# Editing a nanobody against a DUF1842 protein

The target is a DUF1842 domain-containing protein from Bacteroidota, possibly a single domain of it.

Target sequence: MEIEIFTICDHAQDTGGKLFIIGTFDMINSPAFPMVYPAFTIAGRMRFSRKEIGEHSFRIRALDPQGKELIQPIEGQIGIGEPAPFADYASTNFVINLQQVKLEYPGTYTFELYIDEEWKTGLKLMAIKPQ

Starting nanobody, numbered sequentially along the chain: QVQLVETGGGLVQAGGSLRLSCAASGNIFSIRTMGWFRQAPGKQRELVAAITTSGLRLYADSVKGRFTISRDNTKGSVYLQMNSLKPEDTAVYYCAADVENNVLGNYDYWGRGTQVTVSS

The predicted pose of the binder on its target:
């Protein structure tokens, strides 16, 4: 299986299998910490081969600059069905809105995606206290 | 506007099973995430399970392996199969729906709740 998209954005929506993504970002600025970020979205698209049809485990971890869990891990299951005719893979999207996220420190925050207990990818979010 | 009605609650002995159902009505095509929350007396309401339109299913640690969430997007229905019930599962269970893909926070619409009581 492969991760085609994994990003943080202002808004995303899965409509009819099309993933709409608005306002991707990798950095935020705040005059003070701790701060509470009102809302953002994690969006992704995953590809599974015909051999991988069935149930898969799904986990997103979010870690602060000290390696502490930023939020309760998002853990679940996803069922992958038959690919479209003549396709050699099945794709599925996910859209997860997070609200009122407390950022204790400036620094690098990390979001990690695991499928079937295996790390697949990660991304970084830089929280900056400008001078 | 969306209305949610839970059914299937009741009294059951420990180790037993129940199936909760939730019917949505109104603007059901605006719904993105559906979920089940529970609140025991004197405790805060907690997420039990959530399911997205794409079928991603999320569970609280305390119910993993025992509870299964499912949905019918065409009917706007969500279900919670509860197996191997424990006295600690005793609570009012609420169906909830969200229009913005929220999975952990406060959902937009809530049902009135259905009581689940698990006796020893």
């Amino acid at each position: 299986m492969e991760i085609e998209i994994f990003t943080i954005c202002d808004h995303a929506q899965d409509t009819g299998g099309k993933l709409f993504i608005i306002g991707t970002f990798d950095m935020i600025n705040s005059p003070a910490f701790p701060m509470v970020y009102p809302a953002f979205t994690i969006a992704g698209r995953m590809r599974f081969s015909r051999k991988e049809i069935g149930e898969h485990s799904f986990r997103i971890r979010a870690l602060d600059p000290q390696g502490k869990e930023l939020i309760q891990p998002i853990e679940g299951q996803i069922g992958i069905g038959e690919p479209a005719p003549f396709a050699d893979y099945a794709s599925t999207n996910f859209v997860i809105n997070l609200q009122q996220v407390k950022l204790e420190y400036p620094g690098t925050y990390t979001f990690e995606l695991y499928i079937d207990e295996e790390w697949k990818t990660g991304l970084k979010l830089m929280a900056i206290k400008p001078q | 506007q969306v209305q949610l009605v839970e059914t299937g609650g009741g009294l059951v002995q420990a180790g037993g099973s129940l199936r909760l159902s939730c019917a949505a009505s109104g603007n059901i095509f605006s719904i993105r995430t559906m979920g089940w929350f529970r609140q025991a007396p004197g405790k805060q309401r907690e997420l039990v399970a959530a399911i997205t339109t794409s079928g991603l299913r999320l569970y609280a640690d305390s119910v993993k392996g025992r509870f299964t969430i499912s949905r019918d997007n065409t009917k706007g229905s969500v279900y919670l199969q509860m197996n191997s019930l424990k006295p600690e599962d005793t609570a009012v269970y609420y169906c909830a729906a969200d229009v913005e893909n929220n999975v952990l926070g406060n959902y937009d619409y809530w049902g009135r709740g259905t009581q689940v009581t698990v006796s020893s």

All structures and outcomes here come from computation, not from experiment.

## Design 1: asparagine in place of Thr52

Imagine a binder that differs from the baseline, initially the starting nanobody, only by asparagine in place of Thr52. How would its affinity compare?

Result: Predicted affinity is far lower, and the baseline stays. Thr52, in CDR2, has no lasting contact with the target, yet the variant cannot be placed reliably. Contacts do not explain this, though the branched threonine may help shape the loop.

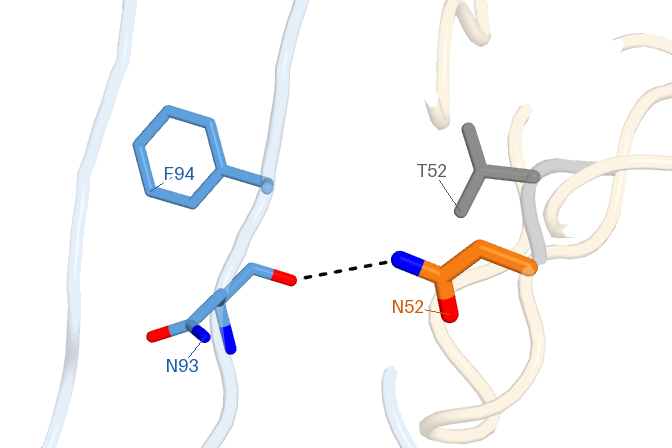
Asparagine in place of Thr52 near target Asn93 and Phe94, with the old side chain gray, the new one orange and target residues blue. Here and below, any dashes link polar atoms that lie close in one sampled model; some don't hold up in repeat predictions, and the text doesn't count them.

## Design 2: glutamine in place of Arg32

What does glutamine at this CDR1 position do to affinity?

Result: It leaves predicted affinity about the same, so the edit is not kept. Arg32 only grazes the target's Gln13, and glutamine grazes Gln13 and Asp14. The positive charge seems to contribute little in this pose.

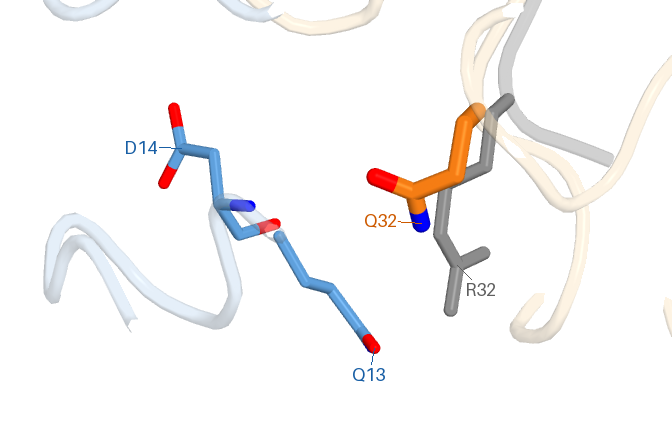
Glutamine in place of Arg32, with target Gln13 and Asp14.

## Design 3: tyrosine in place of Arg32, isoleucine in place of Leu58, lysine in place of Val103

Do these edits, one in each CDR, leave binding intact?

Result: No, predicted binding is badly impaired, and none is kept. In the baseline, the binder's Leu58 rests against target Ile74 and Glu75, and its Val103 against target Ile96. The variant has no dependable pose. A charged lysine beside hydrophobic Ile96 is a plausible problem, but any of the edits could be responsible.

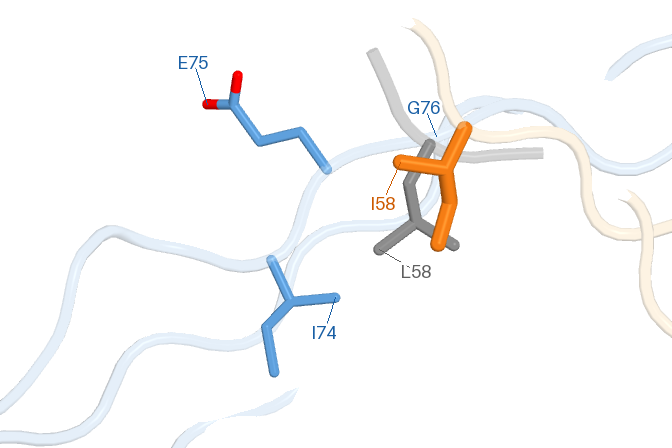
Isoleucine in place of Leu58, with target Ile74, Glu75 and Gly76.

## Design 4: aspartate in place of Leu58, threonine in place of Asn102

If you tried this pair, in CDR2 and CDR3, what would you anticipate for binding?

Result: A large predicted decline, so the baseline stays. The binder's Asn102 only brushes target Asn97 and Gln99, whereas its Leu58 lies against Ile74 and Glu75. Aspartate would remove hydrophobic contact and bring a negative charge near that glutamate. This remains an inference, since the edits come together and the variant's position is uncertain.

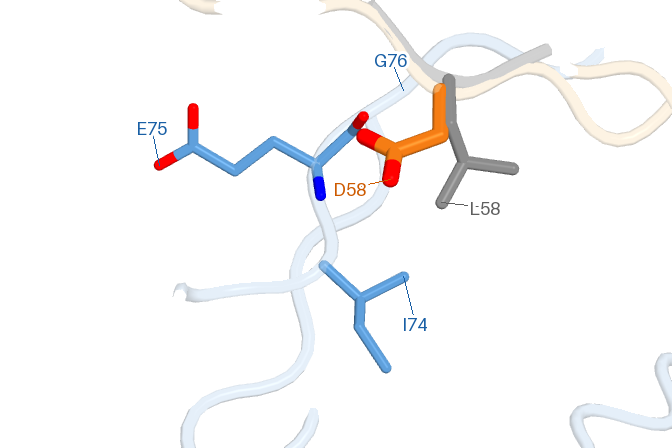
Aspartate in place of Leu58, laid onto the earlier pose, with target Ile74, Glu75 and Gly76.

## Design 5: methionine in place of Val103

Does methionine at this CDR3 position improve recognition of the target?

Result: No, predicted recognition worsens, and valine stays. Val103 sits against the target's Ile96, while the methionine variant finds no trustworthy pose. Both side chains are hydrophobic, so valine's compact, branched shape may be what matters.

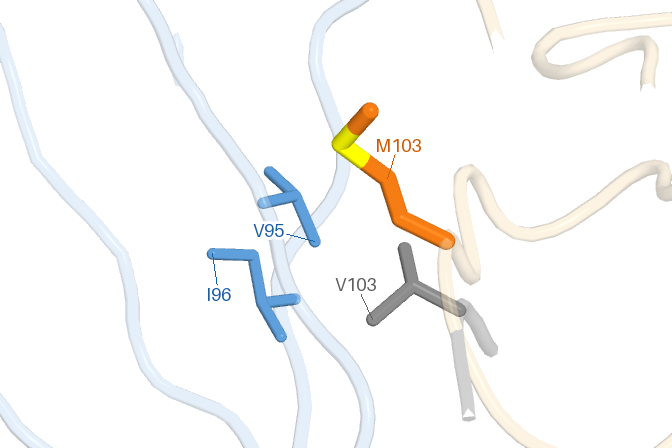
Methionine in place of Val103, with target Val95 and Ile96.

## Design 6: isoleucine in place of Leu58, glycine in place of Asn101

Picture the baseline with just these edits, in CDR2 and CDR3. How would its affinity compare?

Result: Predicted affinity is higher, and this becomes the baseline. The binder's Ile58 keeps leucine's contact with target Ile74 and trades Glu75 for target Phe58, a good hydrophobic match. Gly101 gives up asparagine's contact with Val95 and backbone hydrogen bond to Asn97, now only skimming Asp14 and Val95.

The pose also shifts. The binder's Arg32 reaches target Asp14, and its Gly55 forms a backbone hydrogen bond with Gly79. Its Ser54 loses a hydrogen bond to the Asn93 backbone and settles against Thr92. The gain may come from this repositioning, and neither edit can be credited alone.

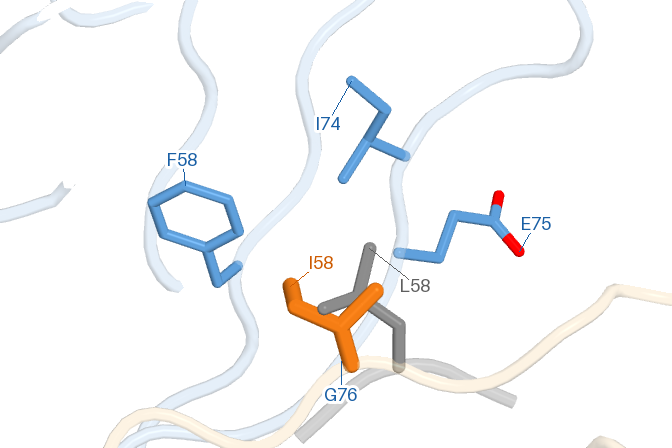
Isoleucine in place of Leu58, with target Phe58, Ile74, Glu75 and Gly76.

## Design 7: methionine in place of Gly55, tyrosine in place of Glu100, threonine in place of Asn102

What do these CDR2 and CDR3 edits do to affinity?

Result: Predicted affinity barely moves, and none is kept. Met55 retains the backbone bond to target Gly79 and adds contact there. Tyr100, like glutamate, touches target Gln13 and bonds backbone to backbone with Asp14. Thr102 loses the hydrogen bonds that Asn102 makes to target Asn97 in this baseline.

Elsewhere, the binder gains contacts with target Gly16, Thr92 and Phe94 but loses some with Ile74 and Glu75. Gains and losses may cancel.

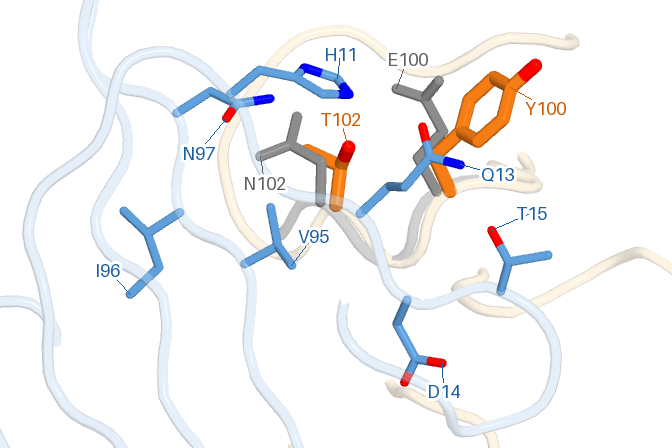
Tyrosine in place of Glu100 and threonine in place of Asn102, with target residues including Gln13, Asp14 and Asn97.

## Design 8: arginine in place of Asn102

Does arginine at this CDR3 position leave binding intact?

Result: No, it impairs predicted binding, so asparagine stays. Asn102 hydrogen-bonds to both the side chain and backbone of target Asn97, while arginine merely leans against it. The binder's Arg32 also loses its close fit to Asp14, although Ser54 gains a hydrogen bond to Thr92. Design 7 lost the same Asn97 bonds without a net cost, so either its other edits compensated or arginine's bulk and charge also matter.

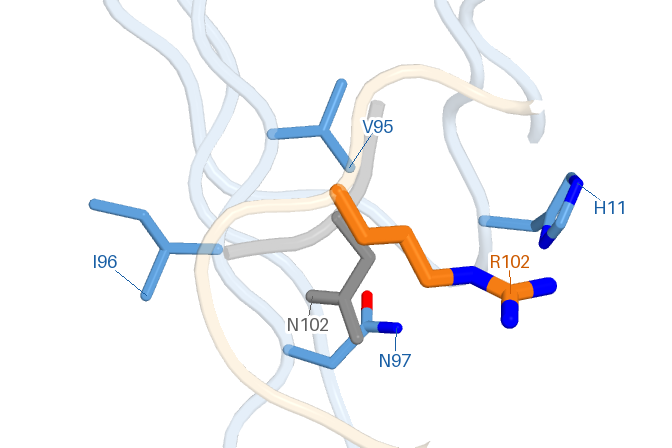
Arginine in place of Asn102, with target His11, Val95, Ile96 and Asn97.

## Design 9: glycine in place of Ser54

What would you expect for binding with glycine at this CDR2 position?

Result: A predicted improvement, and the edit joins the baseline. Serine rests against the target's Thr92, whereas glycine hydrogen-bonds to it through the binder's backbone. Removing the side chain probably lets the loop approach or turn in a way that suits this bond.

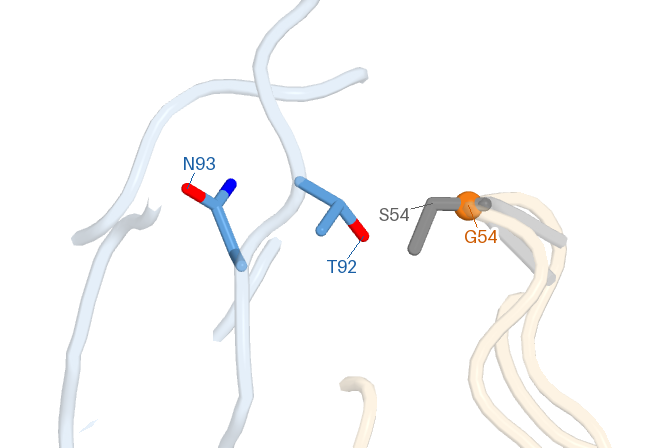
Glycine in place of Ser54, with target Thr92 and Asn93.

## Design 10: tryptophan in place of Arg32, valine in place of Gly101

Does this CDR1 and CDR3 pair improve recognition?

Result: No, predicted recognition is much worse, and the baseline stays. Arg32 by now forms a salt bridge with target Asp14, which tryptophan cannot replace. Gly101 lightly touches Asp14 and Val95, and valine could crowd them or restrict the loop. With no reliable pose for the variant, either explanation remains possible.

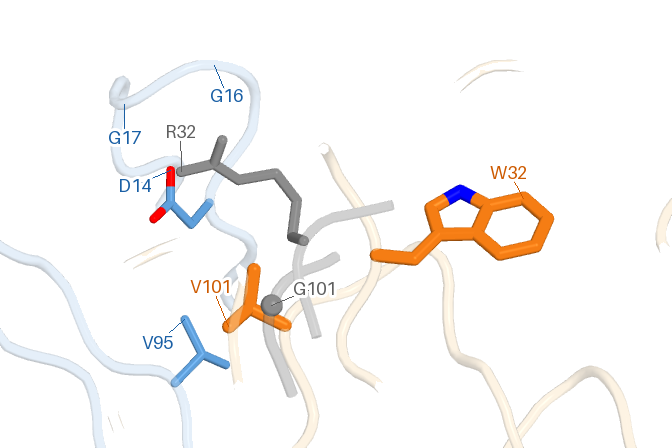
Tryptophan in place of Arg32 and valine in place of Gly101, with target Asp14, Gly16, Gly17 and Val95.

## Design 11: glutamine in place of Arg32, arginine in place of Glu100, arginine in place of Leu104

Imagine the baseline carrying these edits in CDR1 and CDR3. Where would its affinity stand?

Result: Predicted affinity is higher, and all are carried forward. Gln32 exchanges the salt bridge with target Asp14 for a hydrogen bond to its backbone and contact with Gln13. Arg100 lies against target Asn97, where glutamate engaged Gln13 and Asp14. Leu104 touched target Ile74 and Ile96, but Arg104 reaches the backbone of Gln72 and Pro73. Its long side chain, tipped with hydrogen-bond donors, suits that loop's carbonyls.

The pose shifts again. The binder's Thr53 meets target Asp14, Leu56 moves from Ile78 to Gly76, and Gly101 bonds to the Asn97 backbone. Binder Gly55 and Ile58 lose their contacts with target Gly79 and Phe58, respectively. Gln32 alone was neutral on an earlier baseline, which hints at the arginines without proving their role.

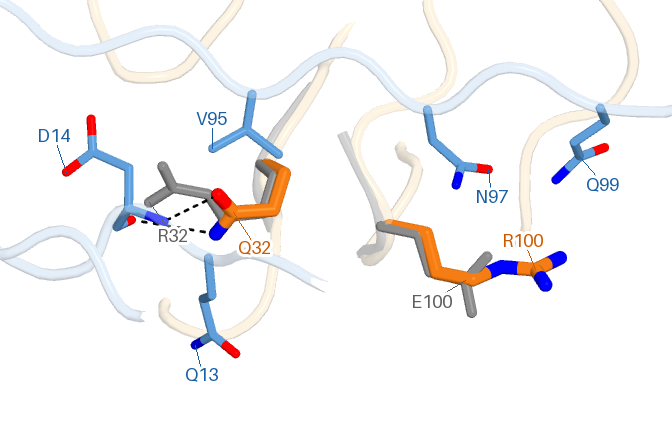
Glutamine in place of Arg32 and arginine in place of Glu100, with the old binder laid onto the new pose and target residues including Gln13, Asp14 and Asn97.

## Design 12: leucine in place of Phe29, tyrosine in place of Val103

What effect does this CDR1 and CDR3 pair have on affinity?

Result: It reduces predicted affinity, and neither edit is kept. Phe29 has no persistent target contact, and leucine only brushes target Gln13 and Thr15. Tyr103 extends valine's contact with target Ile96 to Ile74 and Leu98, but neighboring Arg104 trades its bond to the Pro73 backbone for one to the Gln72 side chain. As with methionine, a larger residue at 103 may fit poorly, though removing Phe29 could also disturb CDR1.

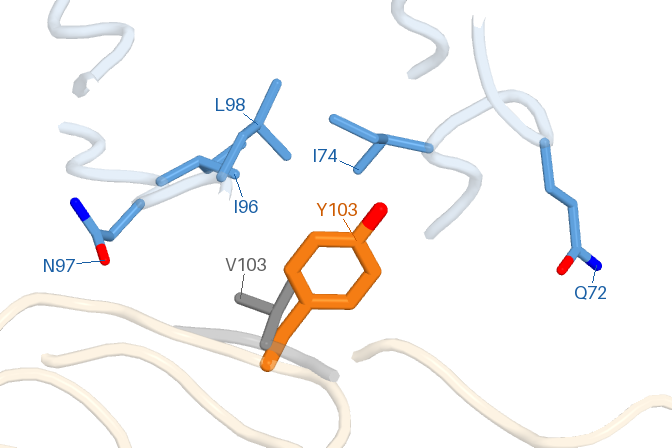
Tyrosine in place of Val103, with target residues including Ile74, Ile96 and Leu98.

## Design 13: isoleucine in place of Leu56, serine in place of Arg57

Does binding survive these adjacent CDR2 edits?

Result: Yes, predicted binding is essentially untouched, and the baseline stays. Ile56 keeps leucine's contact with target Phe58 and swaps Gly76 for hydrophobic Ile78 and Phe94. Ser57 loses the salt bridge with target Glu55, but retains the backbone pairing with Gln77 and adds a side-chain hydrogen bond to that backbone. The binder's Thr53 also gains a bond to Asp14. The salt bridge appears replaceable, at least alongside these gains.

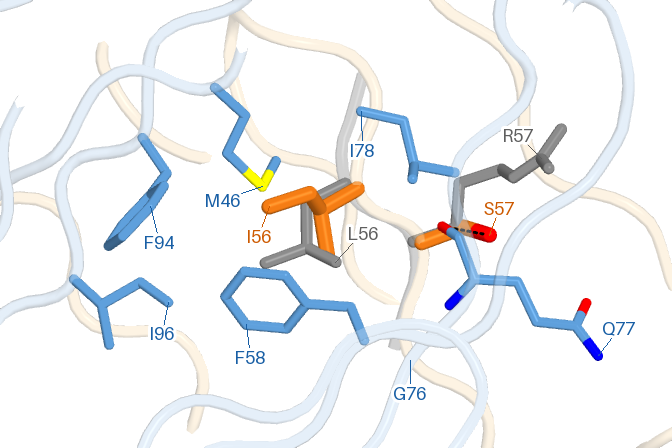
Isoleucine in place of Leu56 and serine in place of Arg57, with target residues including Phe58, Gln77, Ile78 and Phe94.

## Design 14: asparagine in place of Arg104

If you tried asparagine at this CDR3 position, what would you anticipate?

Result: A predicted decline, so arginine stays. The shorter asparagine bonds to the backbone of target Asn97 instead of Gln72 and Pro73, and the pose shifts. The binder's Gln32 and Thr53 lose their hold on target Gln13 and Asp14. New contacts with Gly16, Ile78 and Gly79 apparently do not compensate, suggesting that arginine's reach helps anchor the pose.

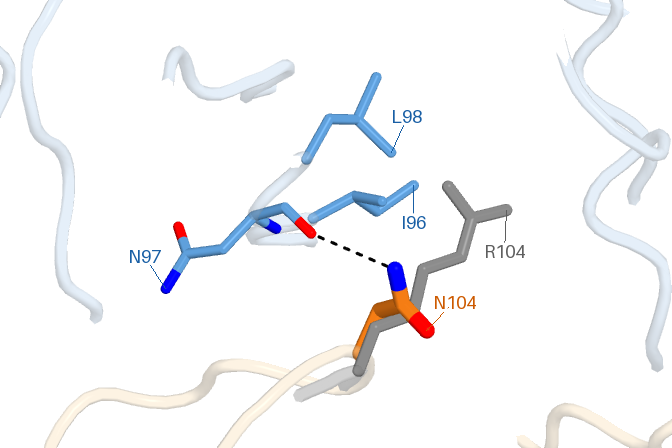
Asparagine in place of Arg104, with the old binder laid onto the new pose and target Ile96, Asn97 and Leu98.

## Design 15: histidine in place of Arg57, leucine in place of Gly101

Does this CDR2 and CDR3 pair confer better recognition?

Result: No, predicted recognition worsens sharply, and neither edit is kept. In the baseline, Arg57 pairs with target Glu55 and the Gln77 backbone, and Gly101 with the Asn97 backbone. The variant cannot be positioned with confidence. Since design 13 tolerates losing Arg57 and design 10 also fares badly with a hydrophobic residue at 101, leucine is the likelier cause, though it is never tested alone.

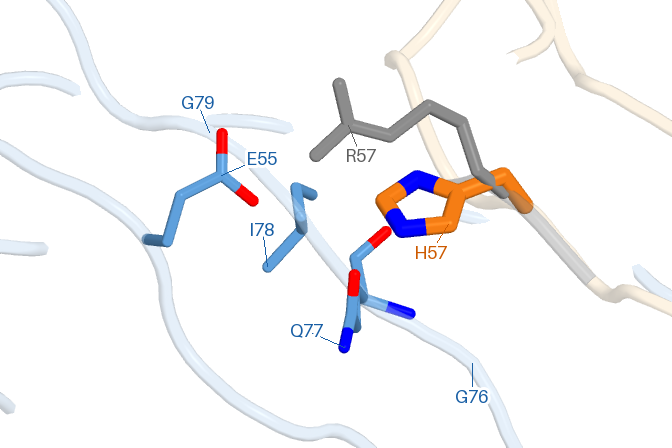
Histidine in place of Arg57, laid onto the earlier pose, with target residues including Glu55 and Gln77.

## The final design and what the target wants

Design 11 is the best overall, with a confidently modelled interface and far better predicted binding than the start. It carries the new residues Gln32, Gly54, Ile58, Arg100, Gly101 and Arg104.

Final sequence: QVQLVETGGGLVQAGGSLRLSCAASGNIFSIQTMGWFRQAPGKQRELVAAITTGGLRIYADSVKGRFTISRDNTKGSVYLQMNSLKPEDTAVYYCAADVRGNVRGNYDYWGRGTQVTVSS

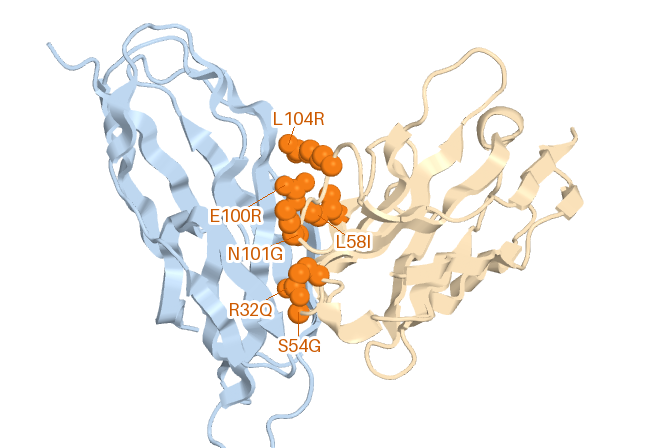
The final complex, with the target pale blue, the binder pale orange and side chains that differ from the start as orange spheres.

The predictions favor a binder that hydrogen-bonds along the target's strands and covers nearby hydrophobic residues. In CDR2, that means glycine at 54 for a backbone bond to target Thr92, and leucine or isoleucine at 56 against target Phe58. Position 57 pairs with the Gln77 backbone, while its salt bridge to Glu55 seems optional. Binder Gln32 and Thr53 cover target Gln13 and Asp14.

In CDR3, the predictions favor Arg100 and Gly101 at target Asn97, compact Val103 against Ile96, and a long hydrogen-bond donor, Arg104, reaching Gln72 and Pro73. They also favor keeping the binder's Thr52 and a hydrophobic residue at 58, although neither is a main contact in the final model.

On single edits, the predictions argue against asparagine at 52 or 104, arginine at 102 and methionine at 103. Aromatic residues at 32, aspartate at 58, valine or leucine at 101, and lysine or tyrosine at 103 also look best avoided, though that evidence comes only from combined edits.